User: What surface does this nanobody cover on its target, biphenyl 2,3-dioxygenase from Alphaproteobacteria?

Target, possibly a single domain: MSLGHGDLSKASLLSPEELEQSVVITDPSLPDNPMIFISEEFEKQTGYSPEESLGKNCRFLQGPETDPLAIEVIRKALSEKDELTIDILNYAKNGAKFWNRLRIRPLYSDSGEVLFFAGAQNPISKESVRPNSIKRISD

Starting nanobody: EVQLVESGGGLVQPGRSLTLSCAASGSSISLDLMGWYRQAPGKQRELVAAIIFRLTKYADSVKGRFTISRDNAKNSIYLQMNSLRPEDTALYYCARAPWTRSRFDYWGQGTQVTVSS

Co-folded model of the target and the binder:
């Protein structure tokens, strides 16, 4: 199993062909945890350029039909510095809705301080969307 | 197997510069979180600088004086240390958190930097 996706022998930034996932990196030490890196696949998937995306919080991809419960679950995971996988409805620049299976993970220093969050976006079909089962509160 | 080998340490006078290198073997570091740590005798190991892609973070004590960089073609990271001070004296370690991991799992053996007159 390779580290990251595919053959990583190429240049310092991943080519579109080496990235199988749309990735963002955010910096929680800056106000509002802004995106400070986006992959080429993120740009392709969302239609937003780095100039339009960097410095903003990922919530800008949300819209009127995005489930407020999913938004709160993300906020809580970031606040508690937890890993999370969640299906969330996002909006591309052209207004098209797409379901995103978002995986968020903290990247820690040796002392346990979160240096960055990495967010991986995977578009999924509506039929693949999971119910909000992570809110199950039985013991 | 994955190895990290530091080099470039030595004895230098205050105010001088050094460049540390860390060569990674095995898989590419291009997606990895990489870092430089240091440990002075009797002190806890502390993060000096970290890099992922082109994004960097620095300890407050070295900000403005030290620069981390990465050369993916050489599968290496560097630490340029300018305006060195006696309190920079420490064993300096390279550390690597692979793309799929959240923590620094791989460490070098360290290279000694001693700053004294």
């Amino acid at each position: 199993m390779s580290l990251g996706h595919g053959d990583l022998s190429k240049a310092s930034l991943l080519s579109p062909e080496e990235l199988e996932q749309s990735v963002v990196i955010t910096d929680p030490s800056l106000p509002d945890n802004p995106m400070i890196f986006i992959s080429e696949e993120f740009e392709k998937q969302t239609g937003y350029s780095p100039e339009e995306s960097l410095g903003k919080n990922c919530r800008f991809l949300q819209g009127p039909e995005t489930d407020p419960l999913a938004i709160e679950v993300i906020r809580k995971a970031l606040s508690e510095k937890d890993e999370l996988t969640i299906d969330i409805l996002n909006y591309a620049k052209n207004g098209a809705k797409f379901w995103n299976r978002l995986r968020i993970r903290p990247l820690y220093s040796d002392s346990g301080e979160v240096l960055f969050f990495a967010g991986a976006q995977n578009p999924i079909s509506k039929e693949s969307v999971r119910p909000n089962s992570i809110k199950r509160i039985s013991d | 197997e994955v190895q990290l080998v530091e080099s470039g340490g030595g004895l230098v006078q205050p105010g001088r510069s050094l460049t540390l290198s860390c060569a990674a073997s095995g898989s590419s570091i291009s997606l990895d979180l990489m870092g430089w740590y240091r440990q002075a005798p009797g002190k806890q190991r502390e993060l000096v600088a970290a890099i992922i892609f082109r994004l960097t973070k620095y300890a407050d004590s070295v900000k403005g004086r030290f620069t981390i960089s990465r050369d993916n073609a050489k599968n290496s990271i560097y630490l340029q240390m300018n305006s060195l001070r006696p309190e920079d004296t420490a064993l300096y370690y390279c550390a690597r958190a692979p793309w799929t991991r959240s923590r620094f799992d791989y460490w070098g053996q360290g290279t000694q930097v001693t700053v004294s007159s």

Model: It covers a largely hydrophobic patch of strands, including the target's Ile25, Ile36, Phe37, Tyr108, Leu115 and Phe116, bordered by loops carrying the acidic Asp27 and Asp110. All structures and outcomes here are computed, not measured. Numbering runs sequentially along each chain, without an antibody scheme. Each round is compared with the working design, the best so far.

User: How does L33Y+F53L fare?

Model: It ranks about level and is not kept. In CDR1, Leu33 rests on target Phe116; tyrosine keeps that contact, reaches Ile36 and hydrogen-bonds to Asp27. In CDR2, position 53 leaves target Ile25 and Phe37 for target Leu54 as the nanobody docks differently. Gains and losses may cancel.

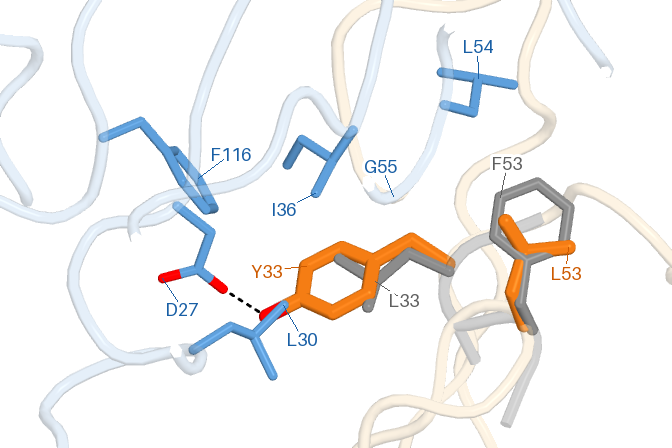
L33Y+F53L near target Asp27, Ile36, Leu54 and Phe116, with old side chains gray, new ones orange and target residues blue. Each close-up shows one of several predicted models, with close polar atoms joined by dashes; the text follows the consensus of the predictions, so the two can differ.

User: What about R101E+F104M, both in CDR3?

Model: This pair ranks lower. Binder Arg101 only grazes target Arg105 and Leu107, while Phe104 lies against target Ser109 and Leu115. The variant has no reliable placement. Losing the ring may matter, but so may reversing the charge.

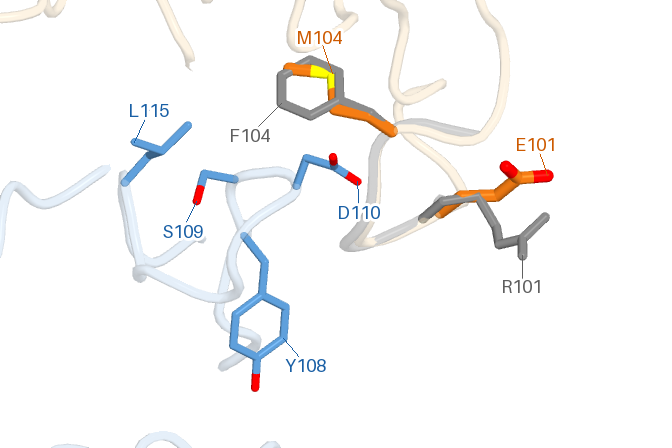
R101E+F104M overlaid on the earlier pose, beside target Ser109, Asp110 and Leu115.

User: And I52L+R103S?

Model: It is predicted to destabilize the complex severely. Ile52 in CDR2 contacts target Phe116, and Arg103 in CDR3 lies against target Tyr108. The new contacts are uncertain: leucine branches differently and serine is much shorter, so either replacement could loosen the fit.

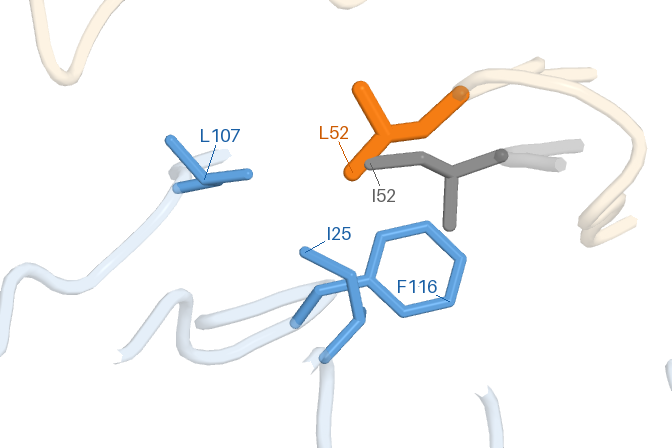
I52L with target Ile25, Leu107 and Phe116.

User: What does S30E+F104L do?

Model: By the model, it is far less likely to bind. Ser30 in CDR1 just brushes target Leu8 and Ala11, and no dependable arrangement emerges for the variant. Both pairs that remove binder Phe104 do poorly, suggesting that its ring suits target Ser109 and Leu115, though neither isolates it.

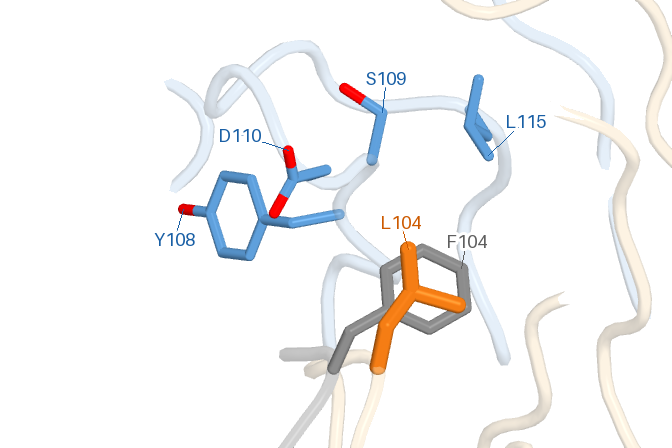
F104L beside target Tyr108, Ser109, Asp110 and Leu115.

User: How about S28V+K57Y?

Model: That is computed to be strongly unfavorable. Ser28 in CDR1 has no stable contact. Lys57 in CDR2 forms a salt bridge with target Asp27, hydrogen-bonds to Ser29 and the Leu115 backbone, and leans on Leu115 and Phe116. Tyrosine cannot supply that positive charge, a plausible cause, although the variant's placement is unresolved and valine may contribute.

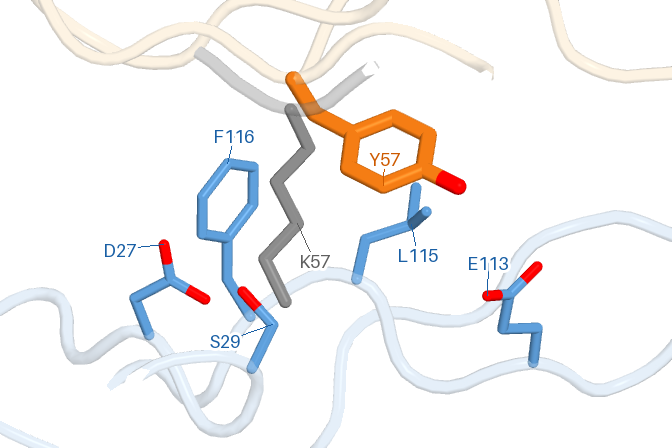
K57Y among target Asp27, Ser29, Leu115 and Phe116.

User: What happens with F53W alone?

Model: It ranks lower. Binder Phe53 sits on target Ile25 and Phe37, whereas the tryptophan variant cannot be placed with confidence. Both side chains are aromatic, so size or shape is the likelier problem.

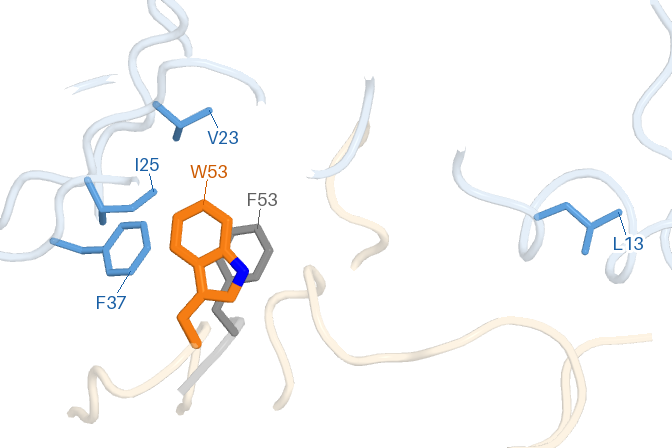
F53W near target Val23, Ile25 and Phe37.

User: And R103F?

Model: The design ranks far lower. Binder Arg103 lies against target Tyr108, and with phenylalanine no clear binding mode remains. This single replacement shows that the position matters to the prediction, perhaps because a flexible, positively charged side chain suits the tyrosine ring better than another ring does.

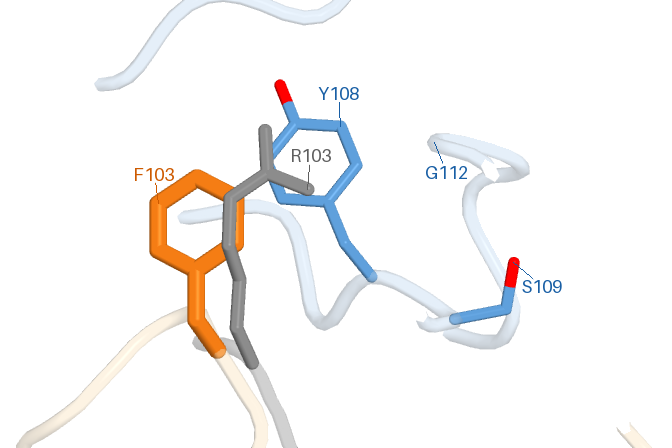
R103F with target Tyr108, Ser109 and Gly112.

User: What comes of L55F in CDR2?

Model: The ranking hardly moves, so leucine stays. It touches target Ile25, Ile36, Phe37 and Phe116, while phenylalanine, in a shifted pose, keeps only Ile36 and Phe37. Extra bulk seems tolerated here without adding anything.

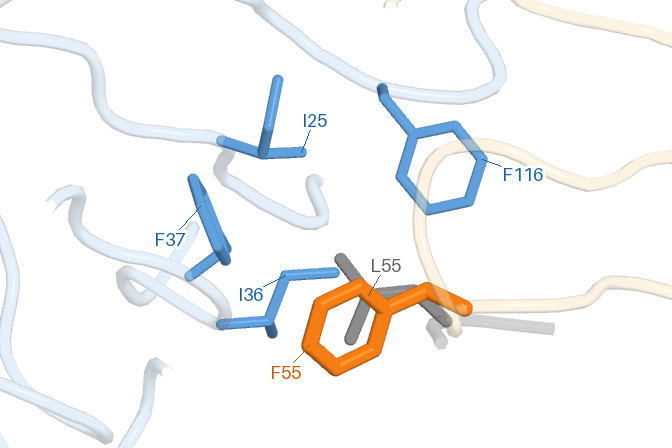
L55F against target Ile25, Ile36, Phe37 and Phe116.

User: And W99L in CDR3?

Model: It is computed to be roughly neutral and is not adopted. The pose shifts and the tryptophan's contact with target Leu3 disappears, but the backbone hydrogen bond to target Arg105 survives. The large ring appears dispensable.

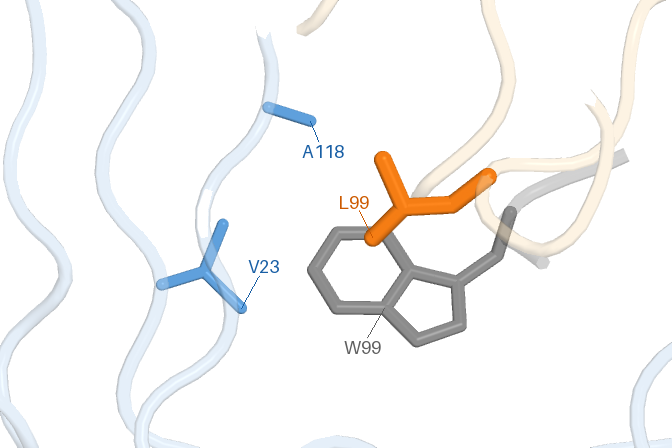
W99L, with the old binder overlaid on the new pose, near target Val23 and Ala118.

User: Where does I52L+L55Y land?

Model: It ranks lower than the working design. Both original residues touch target Phe116, and where their replacements sit is unclear. I52L has now appeared in two unfavorable pairs, hinting that isoleucine's shape matters, but a tyrosine hydroxyl could also be costly on this hydrophobic patch.

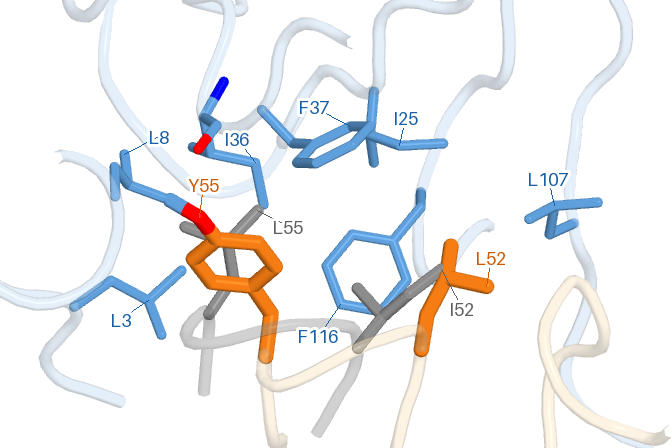
I52L+L55Y near target Ile25, Ile36, Phe37 and Phe116.

User: What about R54K+S102A?

Model: The model makes it less likely to bind, with no trustworthy pose. Arg54 in CDR2 only skims target Phe37. Ser102 in CDR3 hydrogen-bonds to the backbone of target Pro106 and lies against Tyr108, pairing backbone to backbone with it. Alanine lacks the hydroxyl, so losing the Pro106 bond is a reasonable, unisolated explanation.

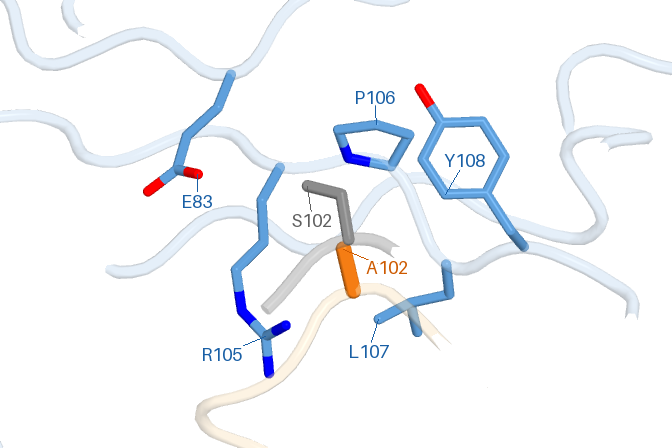
S102A beside target Arg105, Pro106, Leu107 and Tyr108.

User: How does S28R+W99S do?

Model: It ranks higher and becomes the working design. Arg28 lightly touches target Glu17, where serine had no steady partner. Ser99 gives up target Leu3 but retains the backbone bond to Arg105. As the pose shifts, binder Leu31 gains target Glu17 and binder Phe53 gains target Val23, while binder Lys57 loses its bond to Ser29. A smaller residue at 99 may let the nanobody settle differently, but this round cannot separate the replacements.

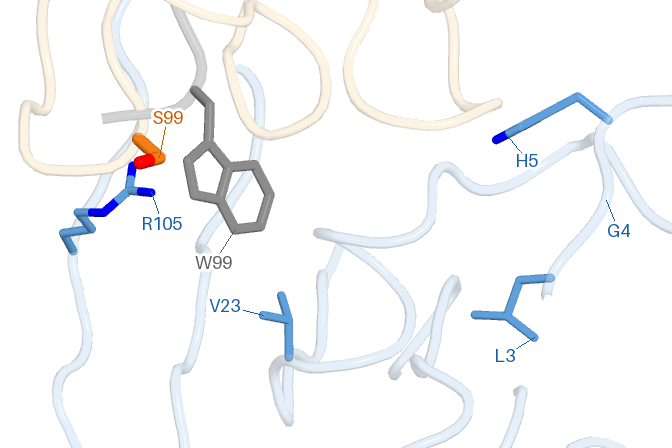
W99S with target Leu3, Val23 and Arg105.

User: What follows from R28S+R54T?

Model: The pair is predicted to stabilize the complex and is carried forward. Restoring Ser28 drops the faint contact with target Glu17, suggesting that arginine was not essential there. Binder Arg54 rests on target Phe37 in the preceding design, whereas threonine scarcely reaches it. These reduced contacts do not explain the gain.

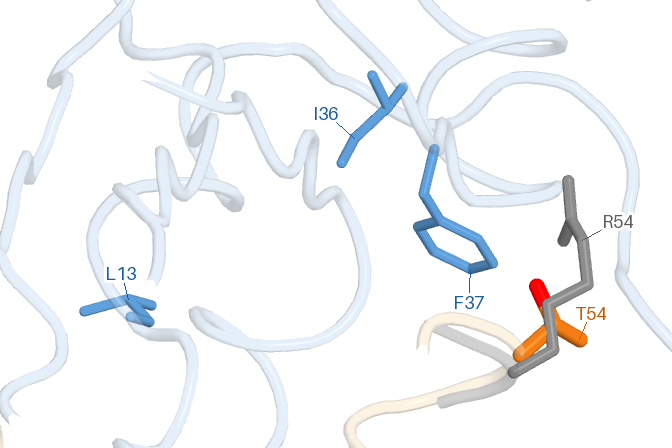
R54T near target Leu13, Ile36 and Phe37.

User: And L55A?

Model: This replacement is computed to be favorable and joins the working design. Alanine keeps target Ile25, Ile36 and Phe116 while releasing Phe37. Elsewhere, binder Ile52 gains target Ile25 and binder Phe104 regains target Leu115, although binder Arg101 loses a backbone bond to Arg105. Since phenylalanine was neutral earlier, bulk seems unnecessary here, and a methyl group may let neighboring residues sit closer.

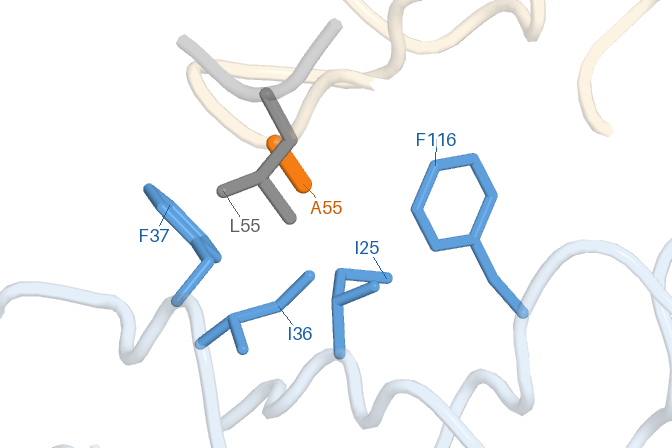
L55A against target Ile25, Ile36, Phe37 and Phe116.

User: What does A50M in CDR2 do?

Model: It ranks far lower and is dropped. Binder Ala50 makes only glancing contact with target Leu115, and the methionine variant has no convincing placement. There is probably too little room for the longer side chain.

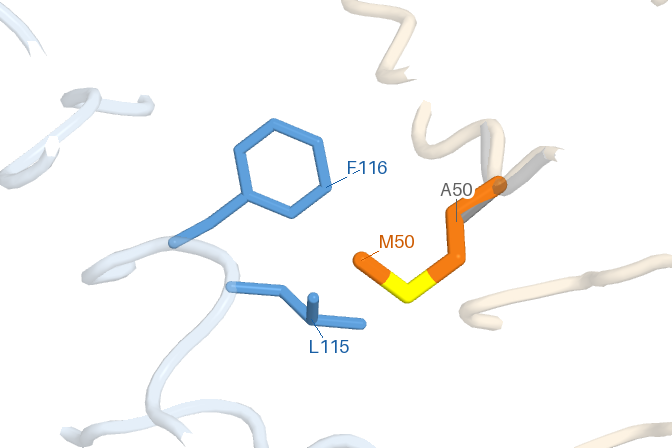
A50M overlaid on the earlier pose, beside target Leu115 and Phe116.

User: Which design ranks highest overall?

Model: The one carrying R54T+L55A+W99S. It ranks far higher than the start, and its interface is confidently predicted.

Its sequence: EVQLVESGGGLVQPGRSLTLSCAASGSSISLDLMGWYRQAPGKQRELVAAIIFTATKYADSVKGRFTISRDNAKNSIYLQMNSLRPEDTALYYCARAPSTRSRFDYWGQGTQVTVSS

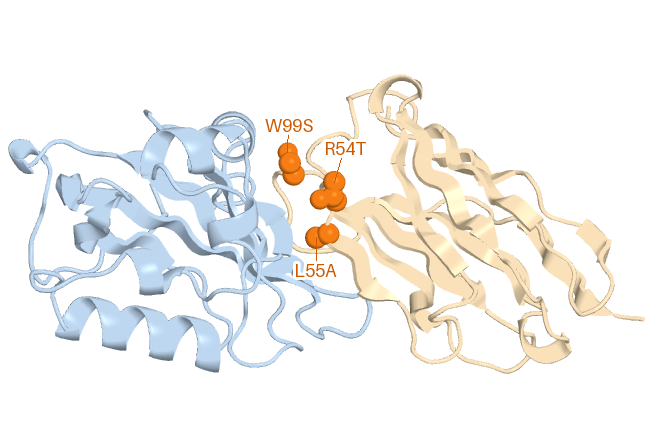
The whole final complex, target pale blue and binder pale orange, with the side chains of R54T+L55A+W99S as orange spheres.

User: So what does this target want from a binder?

Model: The predictions favor a closely fitted hydrophobic center. Binder Leu33, Ile52, Phe53 and Ala55 cover target Val23, Ile25, Ile36, Phe37 and Phe116. Binder Leu47 and Phe104 meet target Leu115, while binder Leu31 rests on the target helix at Pro16, Leu19 and Glu20.

Around that center, they favor positive charges facing the acidic loops: binder Lys57 for target Asp27, and framework Arg45 for target Asp110, which binder Tyr37 and Trp107 also contact, though no round varies the framework. In CDR3, they favor serine at 102 to hydrogen-bond along the target strand and arginine at 103 against target Tyr108.

Small side chains suit binder positions 50, 55 and 99, with 99 bonding through its backbone. The replacements to avoid are methionine at 50, tryptophan at 53 and phenylalanine at 103. Replacing binder Ile52, Lys57, Ser102 or Phe104 also looks unfavorable, although that evidence comes only from paired changes.